Interviewer: Which surface of the target does the binder cover?

Designer: The target is an IclR-type helix-turn-helix domain. The binder, an 88-residue miniprotein, lies across two of its helices and a neighbouring lysine-bearing loop. All structures and binding effects here are model predictions, and none is an experimental finding.

Interviewer: The target sequence is: MDVKTAARVLDVLNLFAEAQKPLLYSEIAAQMEIPLSSCHGLLKTMVARGYLYEIGKKHGYYPTQ

The starting binder is: MSLKEIFLEFAKAVAKGDPRAEELSELLQEFGRENGIAGDMSDHIIALHDYMKDADPEELEEEDYQDMADLFAKEIKRLAAKAKAANQ

Predicted complex (target, then binder):
């Protein structure tokens, strides 16, 4: 994992720390200002590694405990 | 069909498991080739397909699909414009 990828993970976690609520894929993508395809891959990885879970497409993502 | 309309119907087709998704993806890929962004388009088709294939179509409303289609169409248009500018 390169430094850019690590920074993006931290940025996503900061988005949730500030929002204090679930965020939709579209909301995260808008805040991250990275390609949508990259945002999808990032979120999928974070879910697979147990940092986020996807509540549902209508309800978005939330950090695991 | 506009780019947004193609993305909209593509997202809906994927969520429903409708085989029209393949035809709609071919239209998107043609747009990518015509605008010099075939790689970017392919990446975005794959991401949107992967995202929508797990969707529950009874959970989602028209507004949800419209928001996703708008998001993807705007990004693809931006990339197409960037590619055009790079050739000038």
């Amino acid at each position: 994992m390169d430094v850019k990828t690590a920074a993006r993970v931290l940025d996503v976690l900061n988005l949730f720390a500030e929002a204090q609520k679930p965020l939709l894929y579209s909301e995260i993508a808008a805040q991250m200002e990275i390609p949508l395809s990259s945002c999808h891959g990032l979120l999928k990885t974070m879910v697979a590694r147990g940092y986020l879970y996807e509540i549902g497409k209508k309800h978005g993502y939330y950090p695991t405990q | 069909m506009s780019l947004k309309e193609i993305f909209l119907e593509f997202a809906k087709a994927v969520a429903k498991g409708d085989p029209r998704a393949e035809e709609l993806s071919e239209l998107l890929q043609e747009f990518g080739r015509e605008n010099g962004i075939a790689g970017d388009m392919s990446d975005h088709i794959i991401a949107l397909h992967d995202y929508m294939k797990d969707a529950d179509p009874e959970e989602l409303e028209e507004e949800d699909y419209q928001d996703m289609a708008d998001l993807f169409a705007k990004e693809i248009k931006r990339l197409a414009a960037k590619a055009k500018a790079a050739n000038q």

How do they meet?

Designer: The binder's third helix faces target Ser37, His40 and Lys44. Its fourth covers target Tyr25, Ser26 and Leu36, and the loop between them runs past target Lys57 and Lys58. Each design is made from, and compared with, the best design so far.

Interviewer: Rate aspartate in place of binder Met68, together with tyrosine in place of Phe72.

Designer: Harmful to predicted binding. In the fourth helix, Met68 packs against target Tyr25, while aspartate makes no steady contact. Tyr72 keeps the phenylalanine's contacts with target Tyr25 and Leu36 and adds a hydrogen bond to Tyr25. Lost nonpolar packing may outweigh that bond, but neither mutation appears alone.

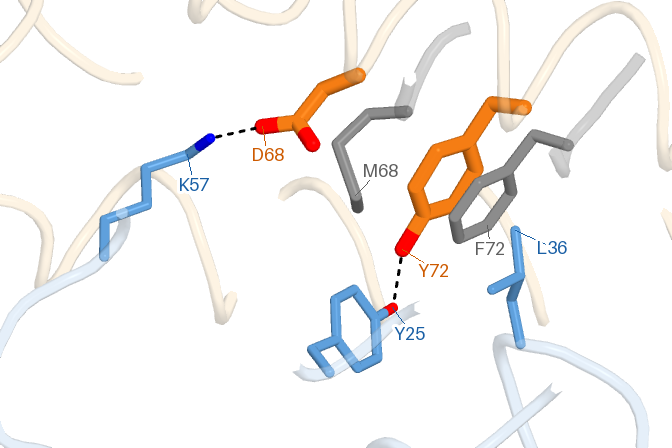
Aspartate for Met68 and tyrosine for Phe72 near target Tyr25, Leu36 and Lys57, with old side chains gray, new ones orange and target residues blue. The close-ups each come from a single predicted structure, whose polar contacts are dashed; the text follows the consensus of the predictions, so the two can differ.

Interviewer: With threonine in place of binder Glu59, is binding kept, gained or lost?

Designer: A large loss is predicted. Glu59, in the loop, rests against target Lys58, and with threonine the model cannot place the binder confidently. A long, acidic side chain plausibly suits that lysine better than a short, neutral one.

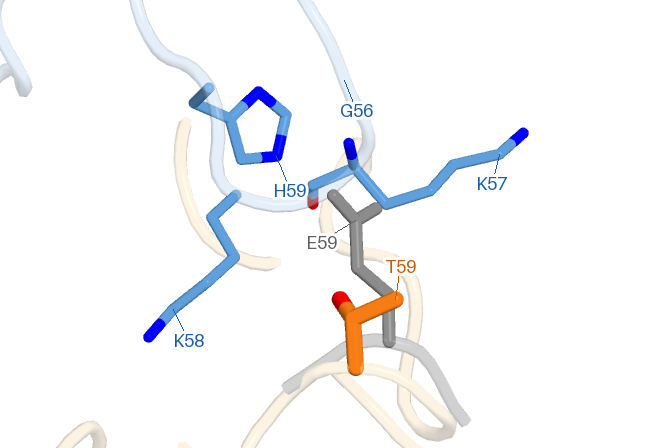
Threonine for Glu59 beside target Lys57 and Lys58.

Interviewer: Does phenylalanine in place of binder His44, with leucine in place of Ala47, bind more tightly?

Designer: No, far less tightly, by prediction. Both original third-helix residues touch target Ser37, and Ala47 also meets His40. The variant has no reliable pose. Leucine may be too bulky where the helices come close, though phenylalanine could share the blame.

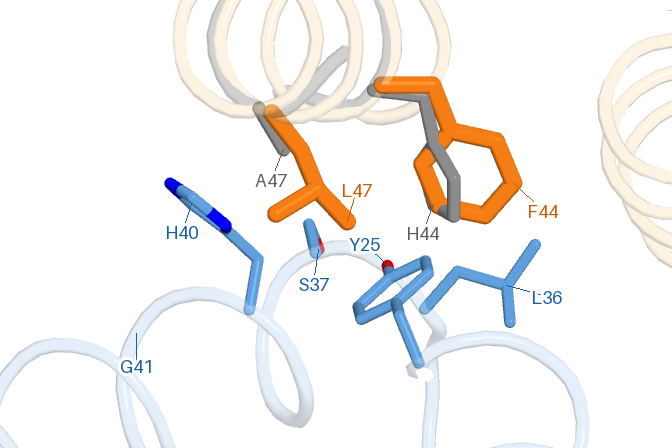
Phenylalanine for His44 and leucine for Ala47, laid onto the earlier pose near target Leu36, Ser37 and His40.

Interviewer: Is glutamate in place of binder Asp50 an upgrade?

Designer: No, it's a large predicted downgrade. From the third helix, Asp50 hydrogen-bonds to target His40 and forms a salt bridge with Lys44, packing against both. Glutamate keeps the charge, yet leaves the binder's placement uncertain. Its extra carbon probably carries the carboxylate past the spot that serves both partners.

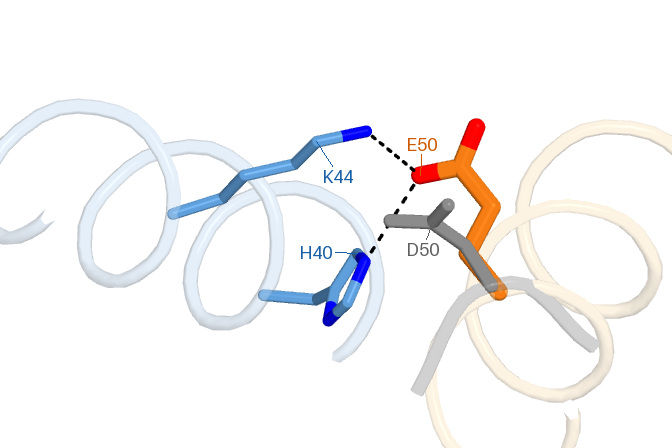
Glutamate for Asp50 beside target His40 and Lys44.

Interviewer: How do you rate glutamine in place of binder Glu75?

Designer: Very harmful, the model says. Glu75, in the fourth helix, lies against target Leu36 and hydrogen-bonds to its backbone. Glutamine yields no dependable pose despite its similar shape. A charged acceptor may be better suited to an exposed backbone amide at the start of a target helix.

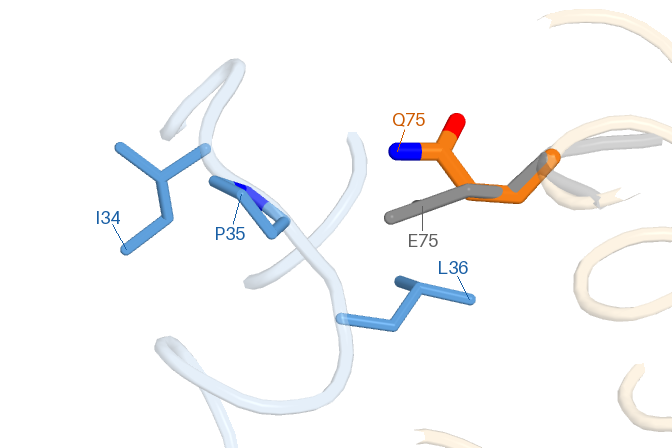
Glutamine for Glu75, laid onto the earlier pose near target Ile34, Pro35 and Leu36.

Interviewer: Should leucine in place of binder Asp50 keep, gain or lose binding?

Designer: It is predicted to lose a great deal, and no convincing complex emerges. Leucine can supply neither the hydrogen bond to target His40 nor the salt bridge to Lys44. Taken with glutamate, this suggests that both charge and length matter.

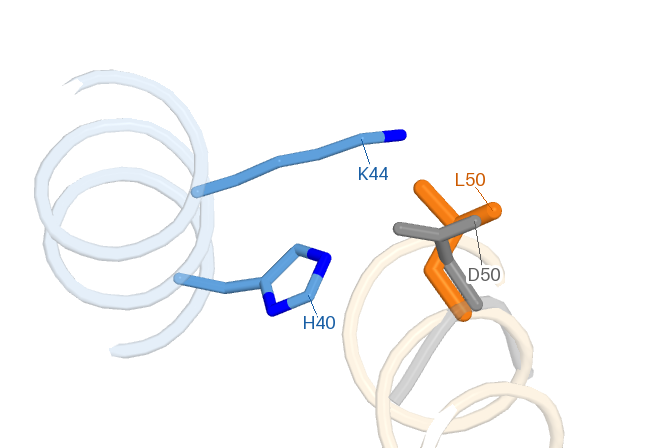
Leucine for Asp50, laid onto the earlier pose beside target His40 and Lys44.

Interviewer: Does arginine in place of binder Asp67 give tighter binding?

Designer: Yes, tighter in the model. Asp67, in the fourth helix, has no steady target contact, whereas arginine reaches target Leu24 and Ser26. That packing might help, though a new contact does not establish the cause. Arg67 joins the best design so far.

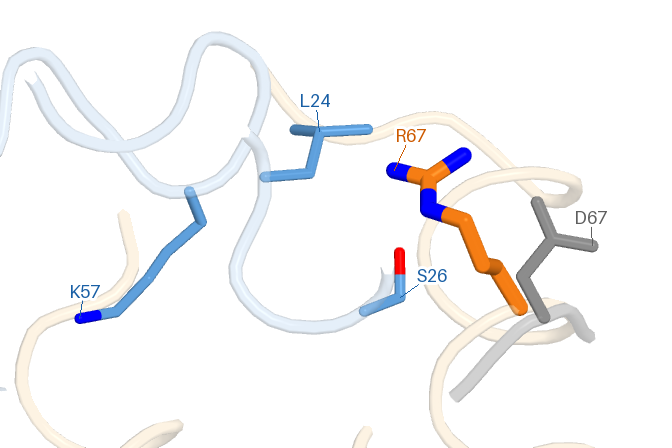
Arginine for Asp67 near target Leu24, Ser26 and Lys57.

Interviewer: Is isoleucine in place of binder Glu22 an upgrade?

Designer: No, a predicted downgrade. Neither side chain holds a contact with the target from this second-helix position. Elsewhere, binder Leu60 loses its packing against target Lys58. The effect seems indirect, and the contacts don't reveal how it arises.

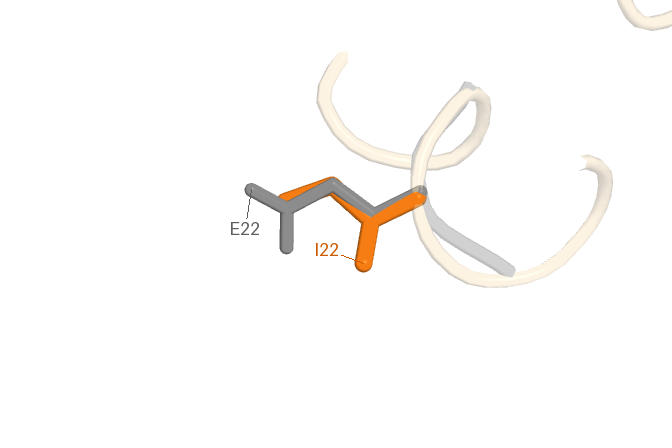
Isoleucine for Glu22, with no target residue close enough to draw.

Interviewer: Rate aspartate in place of binder His44, paired with leucine in place of Met68.

Designer: Beneficial to predicted binding. His44 now packs against target Leu36 and Ser37, which aspartate only grazes. Leucine retains methionine's contact with target Tyr25, and as a less flexible nonpolar side chain it may sit well on that ring. Neither mutation can take the credit alone, and both are carried forward with Arg67.

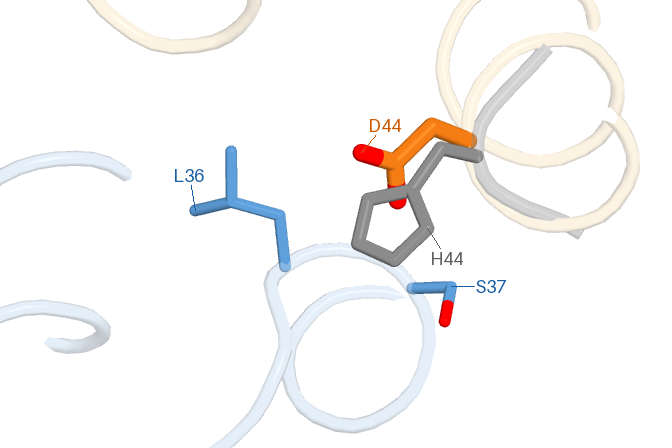
Aspartate for His44 beside target Leu36 and Ser37.

Interviewer: With phenylalanine in place of binder Leu60, is binding kept, gained or lost?

Designer: Some is expected to be lost. Both side chains pack against target Lys57 from the loop, so the contacts don't explain the drop. The rigid ring may simply fit less well along the lysine's carbon chain.

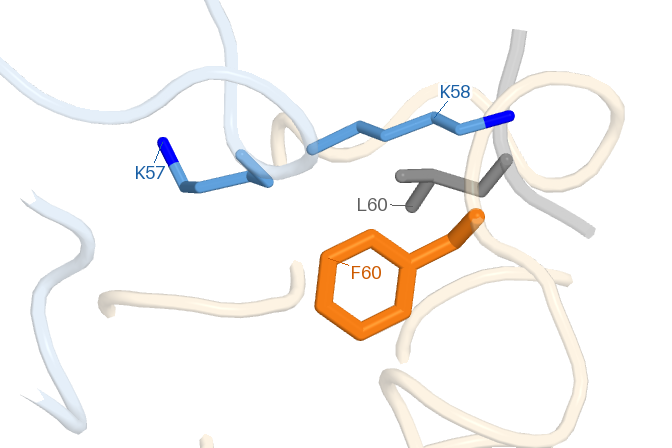
Phenylalanine for Leu60 beside target Lys57 and Lys58.

Interviewer: Does threonine in place of binder Asp44, with serine in place of Asp50, bind more tightly?

Designer: No, the prediction is far weaker binding. Threonine brushes only target Ser37, where aspartate also brushes Leu36. Ser50 keeps the hydrogen bond and packing with target His40 but loses Lys44 entirely. The missing salt bridge is the likelier cause, given the other replacements of Asp50, although threonine may contribute.

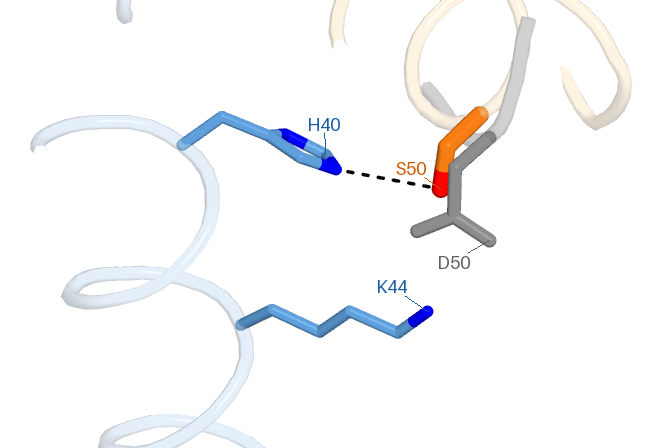
Serine for Asp50 beside target His40 and Lys44.

Interviewer: Is lysine in place of binder Arg78 an upgrade?

Designer: No, it's a sideways move in the model. This fourth-helix position has no steady target contact either way, and the positive charge is preserved. Arg78 stays.

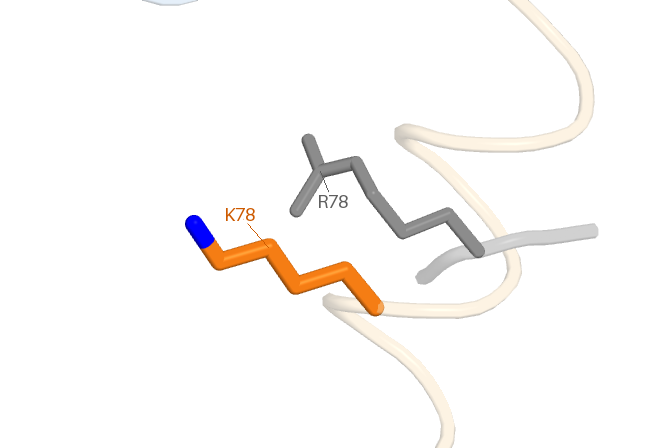
Lysine for Arg78, with no target residue close enough to draw.

Interviewer: Rate glutamate in place of both binder Asp64 and Arg67.

Designer: About neutral for predicted binding. In the current pose, Asp64 only skims target Lys58, and Arg67 skims Leu24 and Ser26. Glu64 packs against target Leu24 and hydrogen-bonds to Ser26, including its backbone, while Glu67 just brushes Ser26. Meanwhile binder Phe72 loses contact with target Tyr25. Gains and losses may cancel, and neither mutation is kept.

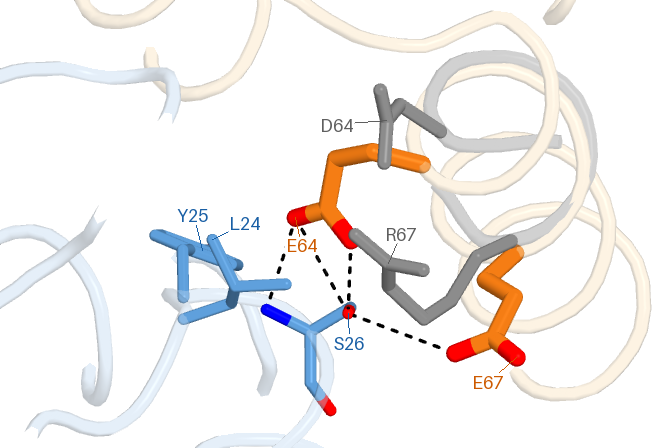
Glutamate for Asp64 and Arg67 near target Leu24, Tyr25 and Ser26, with the old binder laid onto the new pose.

Interviewer: Should lysine in place of binder Ala47 keep, gain or lose binding?

Designer: A heavy loss is predicted. Alanine's methyl group nestles against target Ser37 and His40, and with lysine the model settles on no trustworthy pose. As in the design containing Leu47, too little room is a reasonable inference.

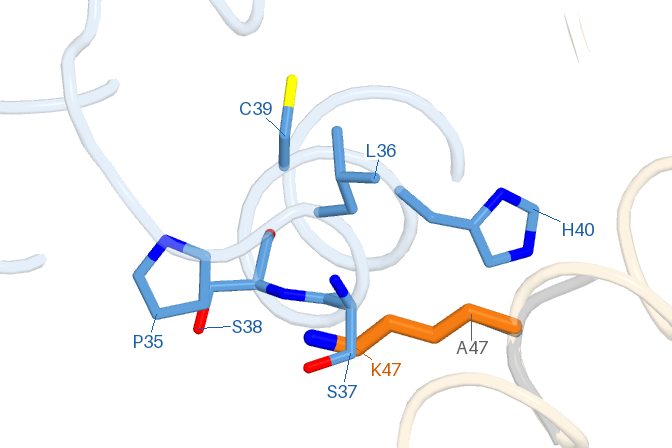
Lysine for Ala47, laid onto the earlier pose near target Leu36, Ser37 and His40.

Interviewer: Does serine in place of binder Arg67 give tighter binding?

Designer: Yes, tighter by prediction. Arginine only lightly touches target Leu24 and Ser26, and serine has no steady contact at all. Arginine's packing therefore seems dispensable, and the contacts leave the gain unexplained. Ser67 enters the best design so far.

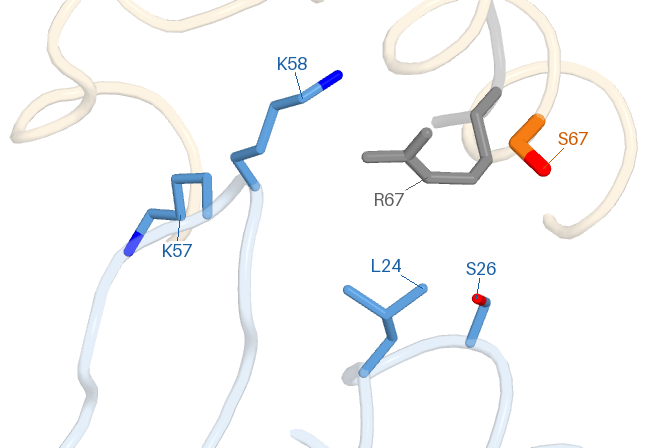
Serine for Arg67 near target Leu24, Ser26, Lys57 and Lys58.

Interviewer: Is glycine in place of binder Leu60 an upgrade?

Designer: No, a large predicted downgrade. Leucine packs against target Lys57 and Lys58, while glycine scarcely reaches Lys58. Binder Tyr51 also loses its packing on Lys57, Glu59 its packing on Lys58, and Asp64 its salt bridge to Lys58. New hydrogen bonds, from binder Asp44 to target Ser37 and binder Glu63 to target Ser26, do not compensate. Leucine probably supports the whole arrangement around these lysines.

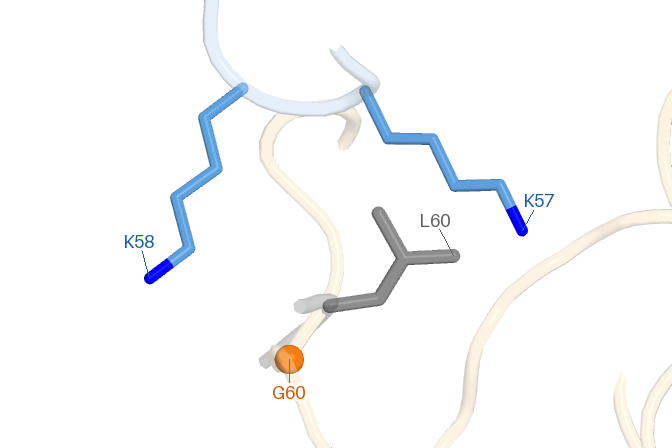
Glycine for Leu60 beside target Lys57 and Lys58.

Interviewer: Which design is best overall?

Designer: The one with aspartate in place of His44, serine in place of Asp67 and leucine in place of Met68. Its predicted binding is far better than the starting binder's, and its modelled interface is confident.

Its sequence is: MSLKEIFLEFAKAVAKGDPRAEELSELLQEFGRENGIAGDMSDDIIALHDYMKDADPEELEEEDYQSLADLFAKEIKRLAAKAKAANQ

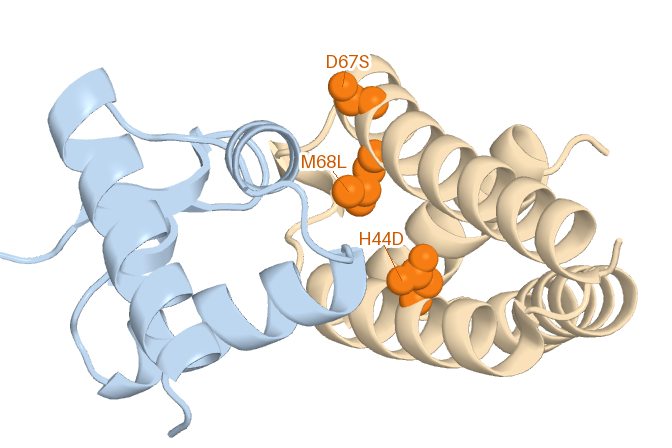
The final complex, with the target pale blue, the binder pale orange and side chains that differ from the start as orange spheres.

Interviewer: What does this target want from a binder?

Designer: The predictions favor a small side chain at binder position 47, alanine, against target Ser37 and His40. They favor aspartate at 50 to engage both target His40 and Lys44, and glutamate at 75 for the backbone of target Leu36.

Binder Leu68, Leu71 and Phe72 supply nonpolar cover for target Tyr25, with the latter two also covering Leu36. Binder Tyr51 spans target Tyr25, His40 and Lys57, although it and Leu71 are never varied. Around target Lys57 and Lys58, the model favors leucine at binder position 60 among acidic residues: Asp54, Glu59, Glu61 and Asp64. At the edge, serine fares best of the residues tried at 67, and aspartate at 44 is favored in combination with Leu68.

The predictions argue against bulk at 47, replacing the acids at 50, 59 or 75 even with close relatives, and glycine or phenylalanine at 60. They also argue against trading established packing or salt bridges for extra hydrogen bonds.